# A minibinder for protein-L-isoaspartate O-methyltransferase

The target was protein-L-isoaspartate O-methyltransferase from Hyphomicrobiales.

Target sequence: MQSRSETLRKAYAARILRLAGVRDPRLESAFAAVPREDFVGPPPWRVSGGLFGLSGGDRDIAALYDDVLVAIDARRGINNGQPSLHARGLAALAVKEGETVVQVGAGAGYYTAILARLVGPSGKVVAYEIEADLADKARANLAGFPQVEVRAGSGVAEDLPKAEAIIVNAAATHPVRAWLDALAPGGRLLFPLQAAGSSGAMLMITRPRDGGDAWPARLFGGVVFIACEGAQDPAAGRRLDAAFRRGGAEGVRWLRFGPAPASEAWLAGDGWALAPKMSQTSG

Starting binder sequence: SARYYIRRLLRLPGLRRSQRRFLRRMERMSDGRDAFRLMRASASQIAGIPRETVRILAEFDRYARRQ

Here is the predicted structure of the unmutated complex.
């Protein structure tokens, strides 16, 4: 016998995976298992199915079980984000049972709970939330997941634990060194590459198991996230916006380290470049 | 003013009726910073926003921060 919440969640999970364009039974099961109403605060809930649609308030949990943003703190502009966007990212990250995952930007812990189900009881999720009150709420909401540790902090600090996967729910203008350094061999990093006040794309980076100065990378989606504190450099943001205007982001295949000619890169920074080719063409 | 940016958003093609209703409600608010905060809550962690919309929201955000 299933509760009304369980019935709504099963339909929601199937719908979210379909809207995300992914077939991932483990991820679908995780969405079906995590009650969204336990993470978004008490009713009435203000939801939006798209831009400029935030409702006046709804006390029925059915409002939460669609591809909607849910306002957590409208005064700070904080929401529980679009489920199909998050599902696409989580499917791309390909979290496996037993892995350690770092999350930057846990909010109230909803997507943290989904990660906890993906890593299973033998894995670990270390989640960072810079807003201390949200971190406290996330910790309380996640009490049933002993594999989850919530840390109040920025998540751009140099002491991140080694992880097979890192997912960031706030926008950065560049690959943050602390994130790259924390990846285990074969690990995957996913974050919104985006200047504050602009739009961007999700950047997926894989650390190769056997080393080297070129890491597989790709960009996808057109996204808007809030800025990641400590990961926004205005000069890098201007270069990033110019790179998006030129086009060619879809051709990026590599994050290269070391010196690289700017003419071969889609975007270049200090000691790194995002480019279509693994190495520079040598004469 | 806040109304200037909201009116620019209202001129965008392809707005649904509910989106227009929301924007007209925001236009009537006396405090433009509060209007922007409500709009911002619906404009983050989301995919598929038109580029011109993002540009107007960014200009509005800069205006709202100066207030």
């Amino acid at each position: 016998m299933q509760s009304r919440s369980e019935t709504l969640r099963k339909a929601y999970a199937a719908r979210i995976l379909r809207l995300a364009g992914v077939r991932d039974p483990r991820l679908e099961s995780a969405f079906a298992a995590v009650p969204r109403e336990d993470f978004v605060g008490p009713p009435p809930w203000r939801v939006s199915g798209g831009l400029f649609g935030l409702s006046g308030g709804d006390r029925d949990i059915a409002a939460l079980y669609d591809d909607v943003l849910v306002a957590i703190d409208a005064r700070r502009g904080i929401n529980n984000g679009q489920p199909s966007l998050h599902a696409r990212g989580l499917a791309a990250l390909a979290v496996k049972e037993g892995e350690t995952v770092v999350q930057v930007g846990a909010g109230a812990g909803y997507y943290t709970a989904i990660l906890a189900r993906l890593v299973g009881p033998s894995g670990k999720v270390v989640a960072y939330e810079i807003e201390a009150d949200l971190a406290d709420k996330a910790r309380a909401n996640l009490a049933g997941f002993p594999q989850v540790e919530v840390r109040a902090g920025s998540g751009v600090a140099e002491d991140l634990p080694k992880a097979e996967a890192i997912i960031v729910n706030a926008a950065a203008t560049h690959p943050v060194r602390a994130w790259l350094d924390a990846l285990a061999p074969g690990g995957r990093l996913l974050f919104p590459l985006q200047a504050a006040g602009s739009s961007g794309a999700m950047l997926m980076i894989t650390r190769p198991r056997d080393g080297g100065d070129a890491w597989p990378a790709r960009l996808f989606g057109g996204v808007v996230f809030i800025a990641c504190e400590g990961a926004q450099d205005p000069a890098a943001g201007r270069r990033l916006d110019a790179a998006f205007r030129r086009g060619g982001a879809e051709g990026v295949r590599w994050l290269r380290f070391g010196p690289a000619p700017a003419s071969e890169a889609w975007l270049a920074g200090d000691g790194w470049a995002l480019a279509p080719k693994m190495s520079q063409t040598s004469g | 003013s806040a109304r200037y940016y909201i009116r620019r958003l209202l001129r965008l093609p392809g707005l649904r009726r509910s989106q227009r209703r929301f924007l007209r409600r925001m236009e009537r608010m006396s405090d433009g910073r509060d209007a922007f905060r409500l709009m911002r809550a619906s404009a983050s962690q989301i995919a598929g926003i038109p580029r011109e919309t993002v540009r107007i929201l960014a200009e509005f955000d800069r205006y709202a921060r100066r207030q």

All structures and effects on binding were computed rather than measured, each outcome being a judgement of a predicted interface.

Variant 1. The binder replacements Ala41→Ser and Gln45→Leu together seemed to hurt predicted binding. Ala41, in the third helix, had rested against target Ala74, while Gln45, in the binder's short strand, had hydrogen-bonded to target Asn79 and His86. The variant could not be placed reliably on the target. A leucine side chain cannot form hydrogen bonds, which may explain the decline, although neither replacement was tested alone.

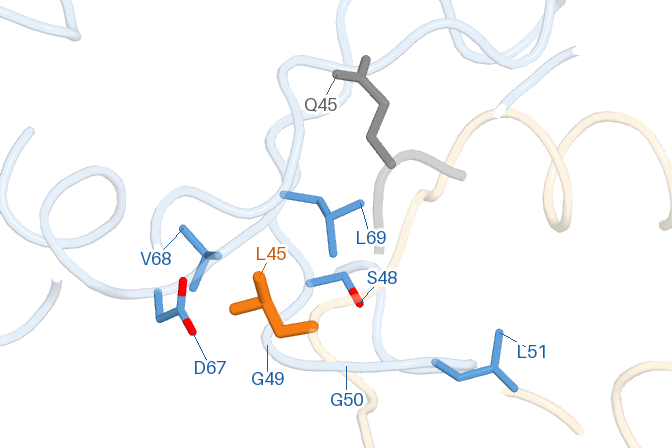
Gln45→Leu overlaid on the earlier pose, with the old side chain gray, the new one orange and target residues including Ser48, Leu51 and Leu69 blue. The close-ups each come from a single predicted structure, whose polar contacts are dashed; the text follows the consensus of the predictions, so the two can differ.

Variant 2. Gly48→Tyr, applied to the starting binder, yielded a looser predicted complex. The glycine lay in the loop just after the strand, sharing a backbone hydrogen bond with target Gly222. With tyrosine, the binding geometry became uncertain. This close approach of two backbones may need glycine's small size or flexibility.

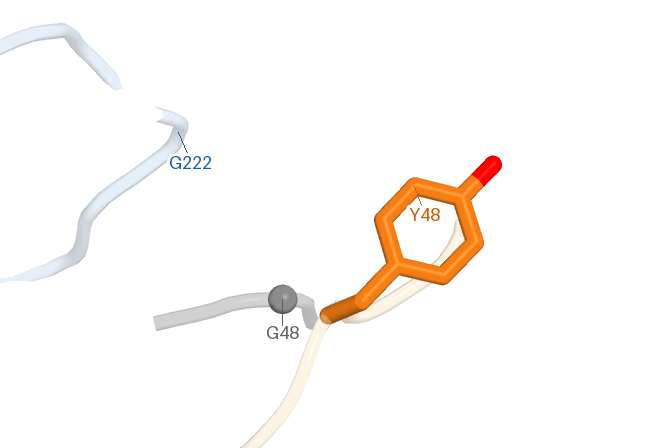
Gly48→Tyr overlaid on the earlier pose, with target Gly222.

Variant 3. Predicted affinity for the Ser42→Thr variant stayed about the same. Ser42, in the binder's third helix, had only grazed the target, whereas threonine lay against target Ser48 and Leu54 and hydrogen-bonded to the backbone of Phe52. Elsewhere, binder Arg37 drew away from target Arg75, and binder Arg40 lost contact with target Gly77. These shifts brought no clear net benefit, and the starting design was retained.

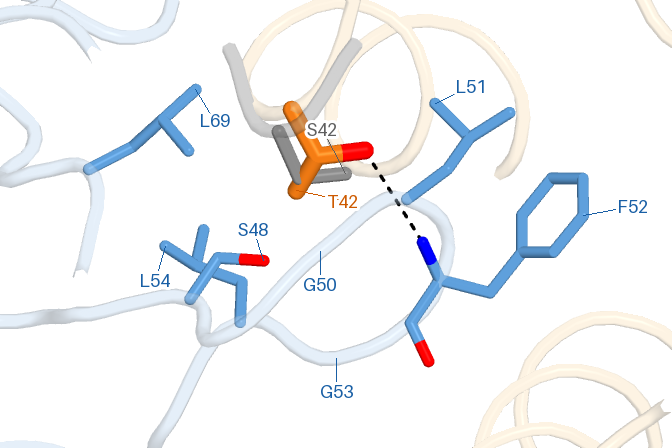
Ser42→Thr among target residues including Ser48, Phe52 and Leu54.

Variant 4. The paired change Ala41→Leu and Ala47→Glu appeared to help modelled binding. Where Ala41 had packed only against target Ala74, leucine also reached Leu54, Ala71 and Gly77, a largely nonpolar patch. In the binder's strand, Glu47 kept the backbone hydrogen bond to target Gln82, touched Leu85 and formed a salt bridge with Arg88. Better burial, charge pairing or both could account for the gain, and this became the best design so far.

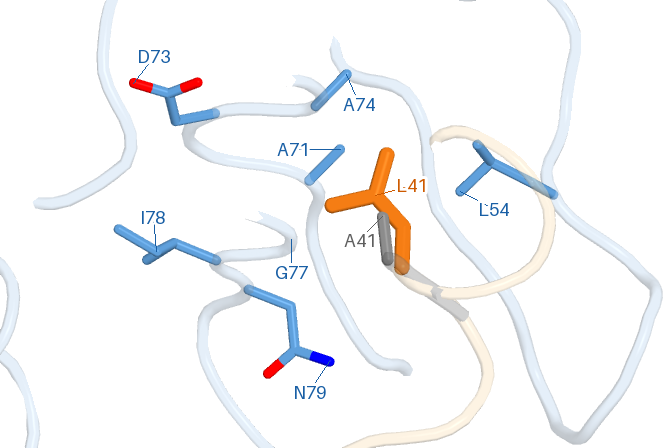
Ala41→Leu with target Leu54, Ala71, Ala74, Gly77 and their neighbours.

Variant 5. Ser42→Val and Ser44→Leu, applied to that design, yielded a far weaker predicted binder. Binder Ser42 had by then been hydrogen-bonding to the backbone of target Phe52, and Ser44, in the loop before the binder's strand, to that of target Ile226. No dependable bound arrangement emerged. Removing both hydroxyls may have left target backbone groups without partners, but the cost could not be divided between the replacements.

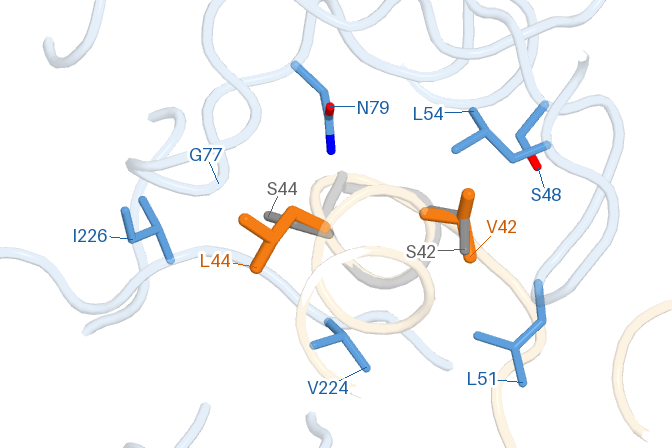
Ser42→Val and Ser44→Leu with target residues including Leu51, Asn79 and Ile226.

Variant 6. Predicted affinity for the Pro50→Tyr variant fell sharply. Pro50, in the loop leading to the binder's fourth helix, had made no persistent contact with the target, and the variant's placement was unreliable, so contacts did not explain the result. Proline restricts the backbone and may have held the neighbouring interface residues in position.

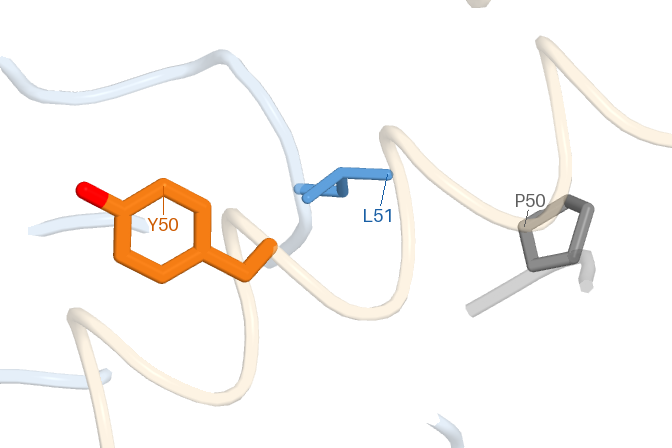
Pro50→Tyr superimposed on the earlier pose, with target Leu51.

Variant 7. The Arg37→Asn change seemed to improve predicted binding. In the binder's third helix, Arg37 had held a positive charge close to target Arg75. The neutral asparagine hydrogen-bonded to that residue's backbone and nestled against target Arg75 and Arg76. A closer fit without charge repulsion probably outweighed the hydrogen bonds lost at binder Arg40 and Ser44. Asn37 was carried forward.

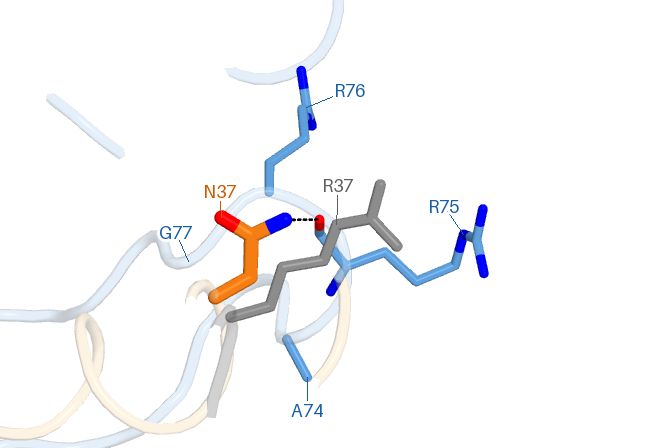
Arg37→Asn beside target Ala74, Arg75, Arg76 and Gly77.

Variant 8. Gln45→Asn, applied to the best design so far, yielded a tighter predicted binder. The shorter amide preserved the strand's backbone pairing with target Gln82 and Val224 and a hydrogen bond to Asn79. It gave up bonds to target His86 and the Asn79 backbone but gained one to the backbone of Ile226. Binder Ile46 also met target Gln82, and binder Arg51 bonded to target Ser199, suggesting that the segment settled more closely. Asn45 was kept.

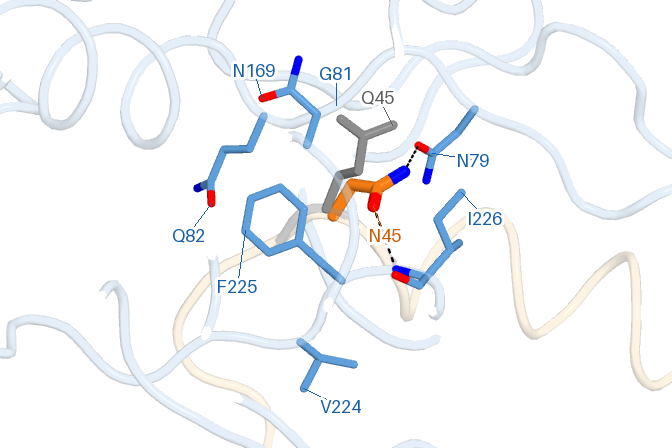
Gln45→Asn with target residues including Asn79, Gln82, Val224 and Ile226.

Variant 9. Predicted affinity for the Ser42→Leu variant dropped steeply. Serine had touched target Leu51 and hydrogen-bonded to the backbone of Phe52; with leucine, no trustworthy pose was found. This single replacement suggested that the site needed a hydroxyl, had little room for a larger side chain, or both.

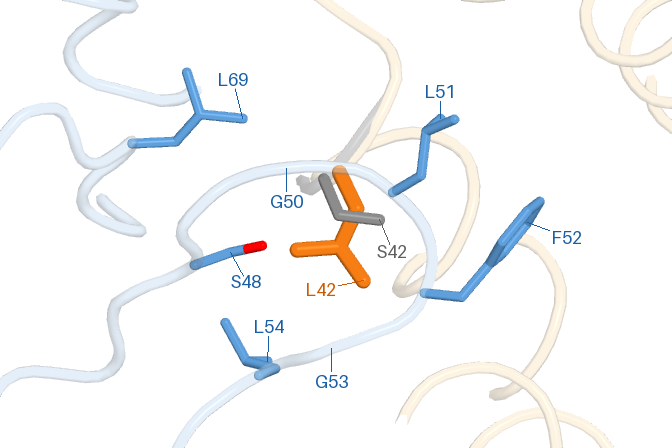
Ser42→Leu with target residues including Ser48, Leu51, Phe52 and Leu69.

Variant 10. The combination of Ser42→Thr and Ser44→Tyr seemed to help computed binding. Threonine kept the hydrogen bond to the target Phe52 backbone, added packing against Ser48 and Phe52, and paired its backbone with that of Leu51. Tyr44 traded a side-chain hydrogen bond to target Asn79 for nonpolar contact with Val224 and Ile226. Threonine alone had been neutral in variant 3, which hinted at a role for tyrosine, but that was in a different background. Both replacements were carried forward.

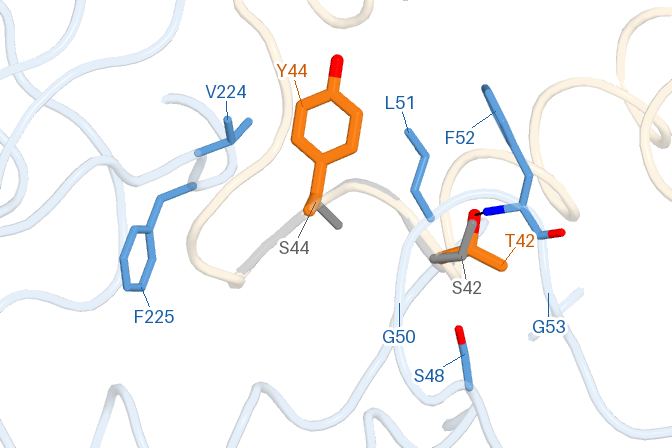
Ser42→Thr and Ser44→Tyr with target residues including Leu51, Phe52 and Val224.

Variant 11. Asn37→Asp and Asn45→Leu, introduced together, yielded a much looser predicted complex. The two binder asparagines had hydrogen-bonded to the target, Asn37 to the Arg75 backbone and Asn45 to Asn79 and the Ile226 backbone. The new contacts could not be assigned with confidence. Although aspartate might seem suited to the nearby target arginines, its effect could not be separated from the loss of the amide at position 45, a loss shared with variant 1.

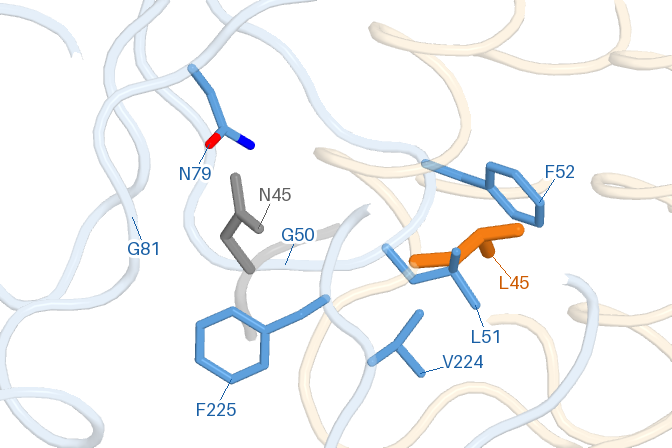
Asn45→Leu overlaid on the earlier pose, with target residues including Asn79, Val224 and Phe225.

Variant 12. Predicted affinity for the Gln19→Lys variant went down. From the binder's second helix, glutamine had lain against target Phe52 and hydrogen-bonded to the backbone of Leu51. Lysine kept the packing but lost the bond, and binder Thr42 also ceased to pack against target Phe52. The amide probably helped to secure this target loop, and Gln19 remained.

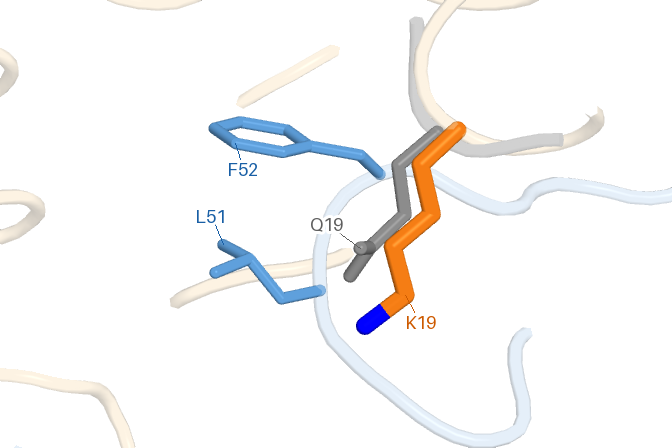
Gln19→Lys beside target Leu51 and Phe52.

Variant 13. The Leu41→Phe change appeared to harm modelled binding greatly. The ring reached additional target residues, Val47, Ser48, Leu69 and Val70, but left Ala74 and Ile78. Binder Thr42 lost its backbone pairing with target Leu51, and binder Asn37 its contact with target Gly77. The larger side chain may have displaced the third helix, so that wider contact came with a poorer fit.

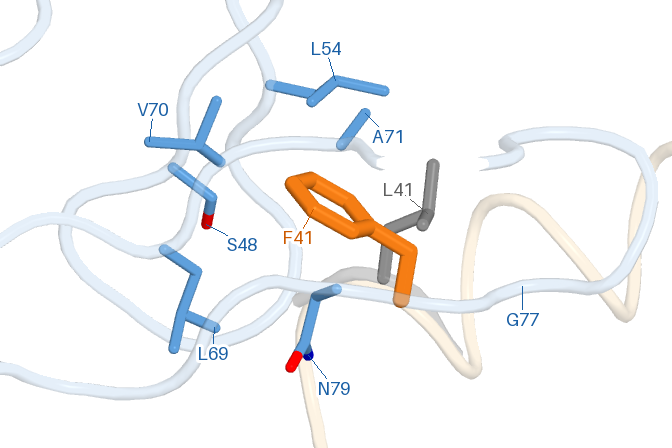
Leu41→Phe among target residues including Ser48, Leu54, Leu69 and Ala71.

Variant 14. Leu41→Ala and Thr42→Tyr, applied to the best design so far, yielded a far looser predicted binder. Of leucine's packing partners on the target, alanine retained only Ala74 and Gly77. Tyrosine reached target Arg46 and Ala71 but lost threonine's hydrogen bonds to the Leu51 and Phe52 backbone. Either an underfilled site at position 41 or an overfilled one at position 42 could have been responsible.

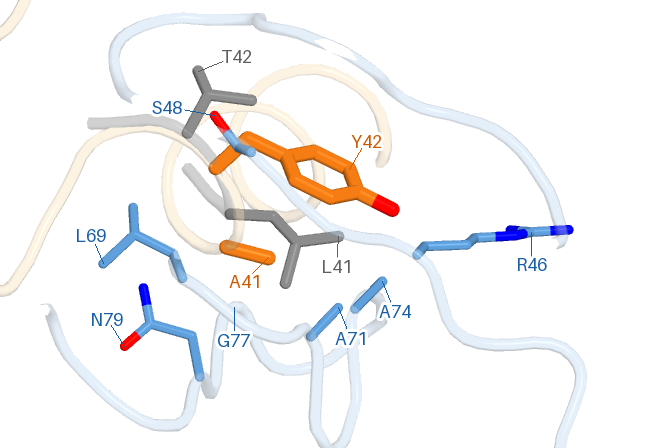
Leu41→Ala and Thr42→Tyr with target residues including Arg46, Ser48, Ala71 and Ala74.

Variant 15. Predicted affinity for the Asn45→Val variant fell a long way. Asparagine had supplemented the strand's backbone pairing with side-chain hydrogen bonds to target Asn79 and Ile226, which valine could not supply, and the variant had no well-defined position on the target. Together with the two variants carrying leucine here, this pointed to a need for a polar side chain.

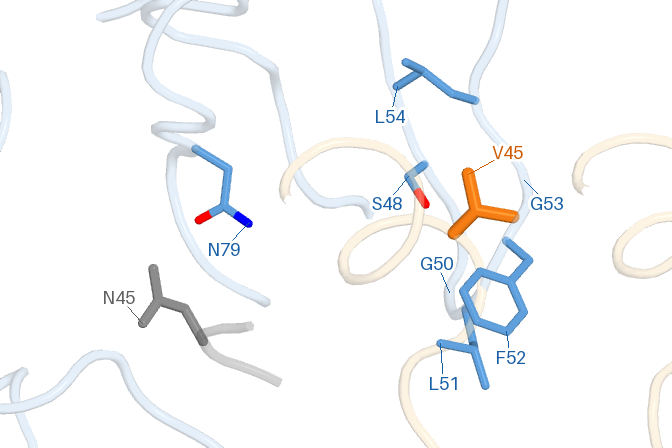
Asn45→Val superimposed on the earlier pose, with target residues including Leu51, Phe52 and Asn79.

Variant 16. The double change Leu23→Tyr and Thr42→Arg seemed to hurt predicted binding severely. Leu23, in the binder's second helix, had pressed against target Phe52, whereas tyrosine found no lasting contact. Arg42 merely brushed the target and made none of threonine's hydrogen bonds. Binder Leu9 and Phe22 also lost target Phe52, and binder Gln19 lost its bond to target Leu51. One or both bulky replacements had apparently disrupted the cradle around this loop.

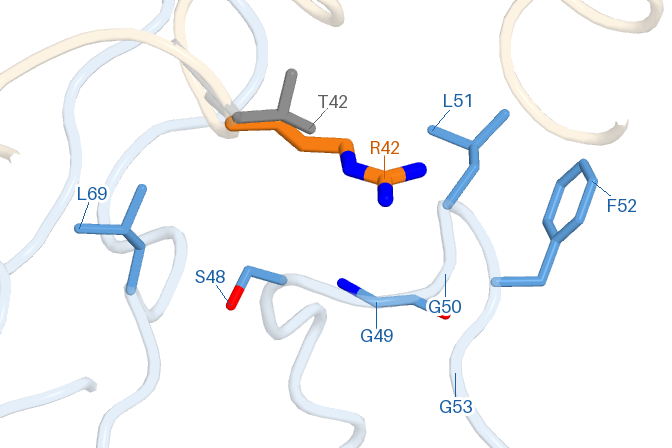
Thr42→Arg with target Ser48 through Gly53 and Leu69.

Variant 17. Arg40→Val and Glu47→Lys, applied together, yielded a much weaker predicted binder. Arg40, in the binder's third helix, had hydrogen-bonded to the backbone of target Arg76, and binder Glu47 had formed the salt bridge with target Arg88. The resulting pose was too uncertain to interpret. Valine would forfeit the hydrogen bond and lysine would bring like charges together, so either could have contributed. Neither was kept.

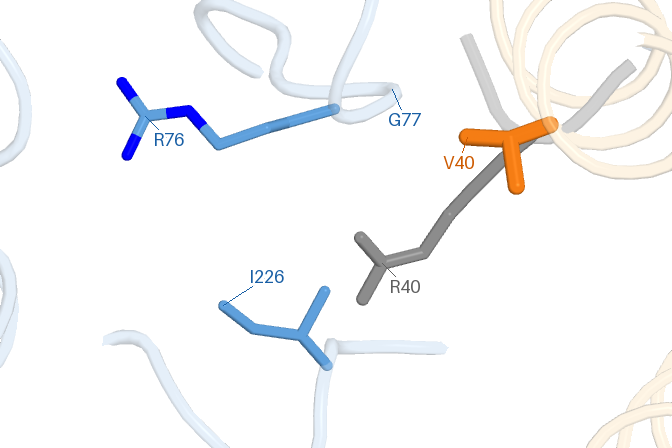
Arg40→Val overlaid on the earlier pose, with target Arg76, Gly77 and Ile226.

The best design overall was variant 10, which carried Arg37→Asn, Ala41→Leu, Ser42→Thr, Ser44→Tyr, Gln45→Asn and Ala47→Glu. It was predicted to bind far better than the starting design, and its interface was modelled with confidence.

Final binder sequence: SARYYIRRLLRLPGLRRSQRRFLRRMERMSDGRDAFNLMRLTAYNIEGIPRETVRILAEFDRYARRQ

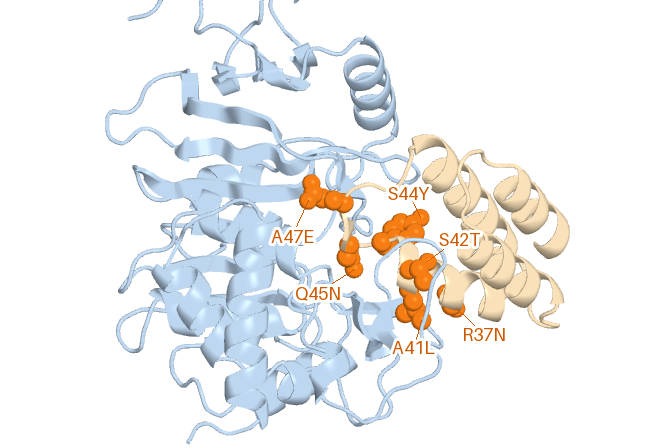
The final complex, with the target pale blue, the binder pale orange and the side chains that differ from the start as orange spheres.

The predictions favored an interface centred on binder positions 37 to 48, with a short strand paired to the backbone of target Gln82 and Val224. Neutral asparagine suited position 37, beside the target's arginines, and position 45 did best with an amide, preferably the shorter asparagine. Position 42 called for a small hydroxyl-bearing residue, serine or threonine. Leucine at 41 covered a nonpolar patch, tyrosine at 44 lay against target Val224 and Ile226, and glutamate at 47 paired with target Arg88, though each entered as half of a double replacement. Alongside this segment, binder Leu9, Leu15, Phe22, Leu23 and Met39 enclosed target Phe52 in nonpolar side chains, while binder Gln19 held the adjoining backbone.

The predictions disfavored phenylalanine at binder position 41, bulky or purely nonpolar residues at 42, aliphatic residues at 45, lysine at 19, and tyrosine in place of Gly48 or Pro50. Tyrosine at 23, valine at 40 and lysine at 47 were also suspect, on the weaker evidence of paired replacements. Added packing was favored where it left the main hydrogen bonds to the target's backbone intact.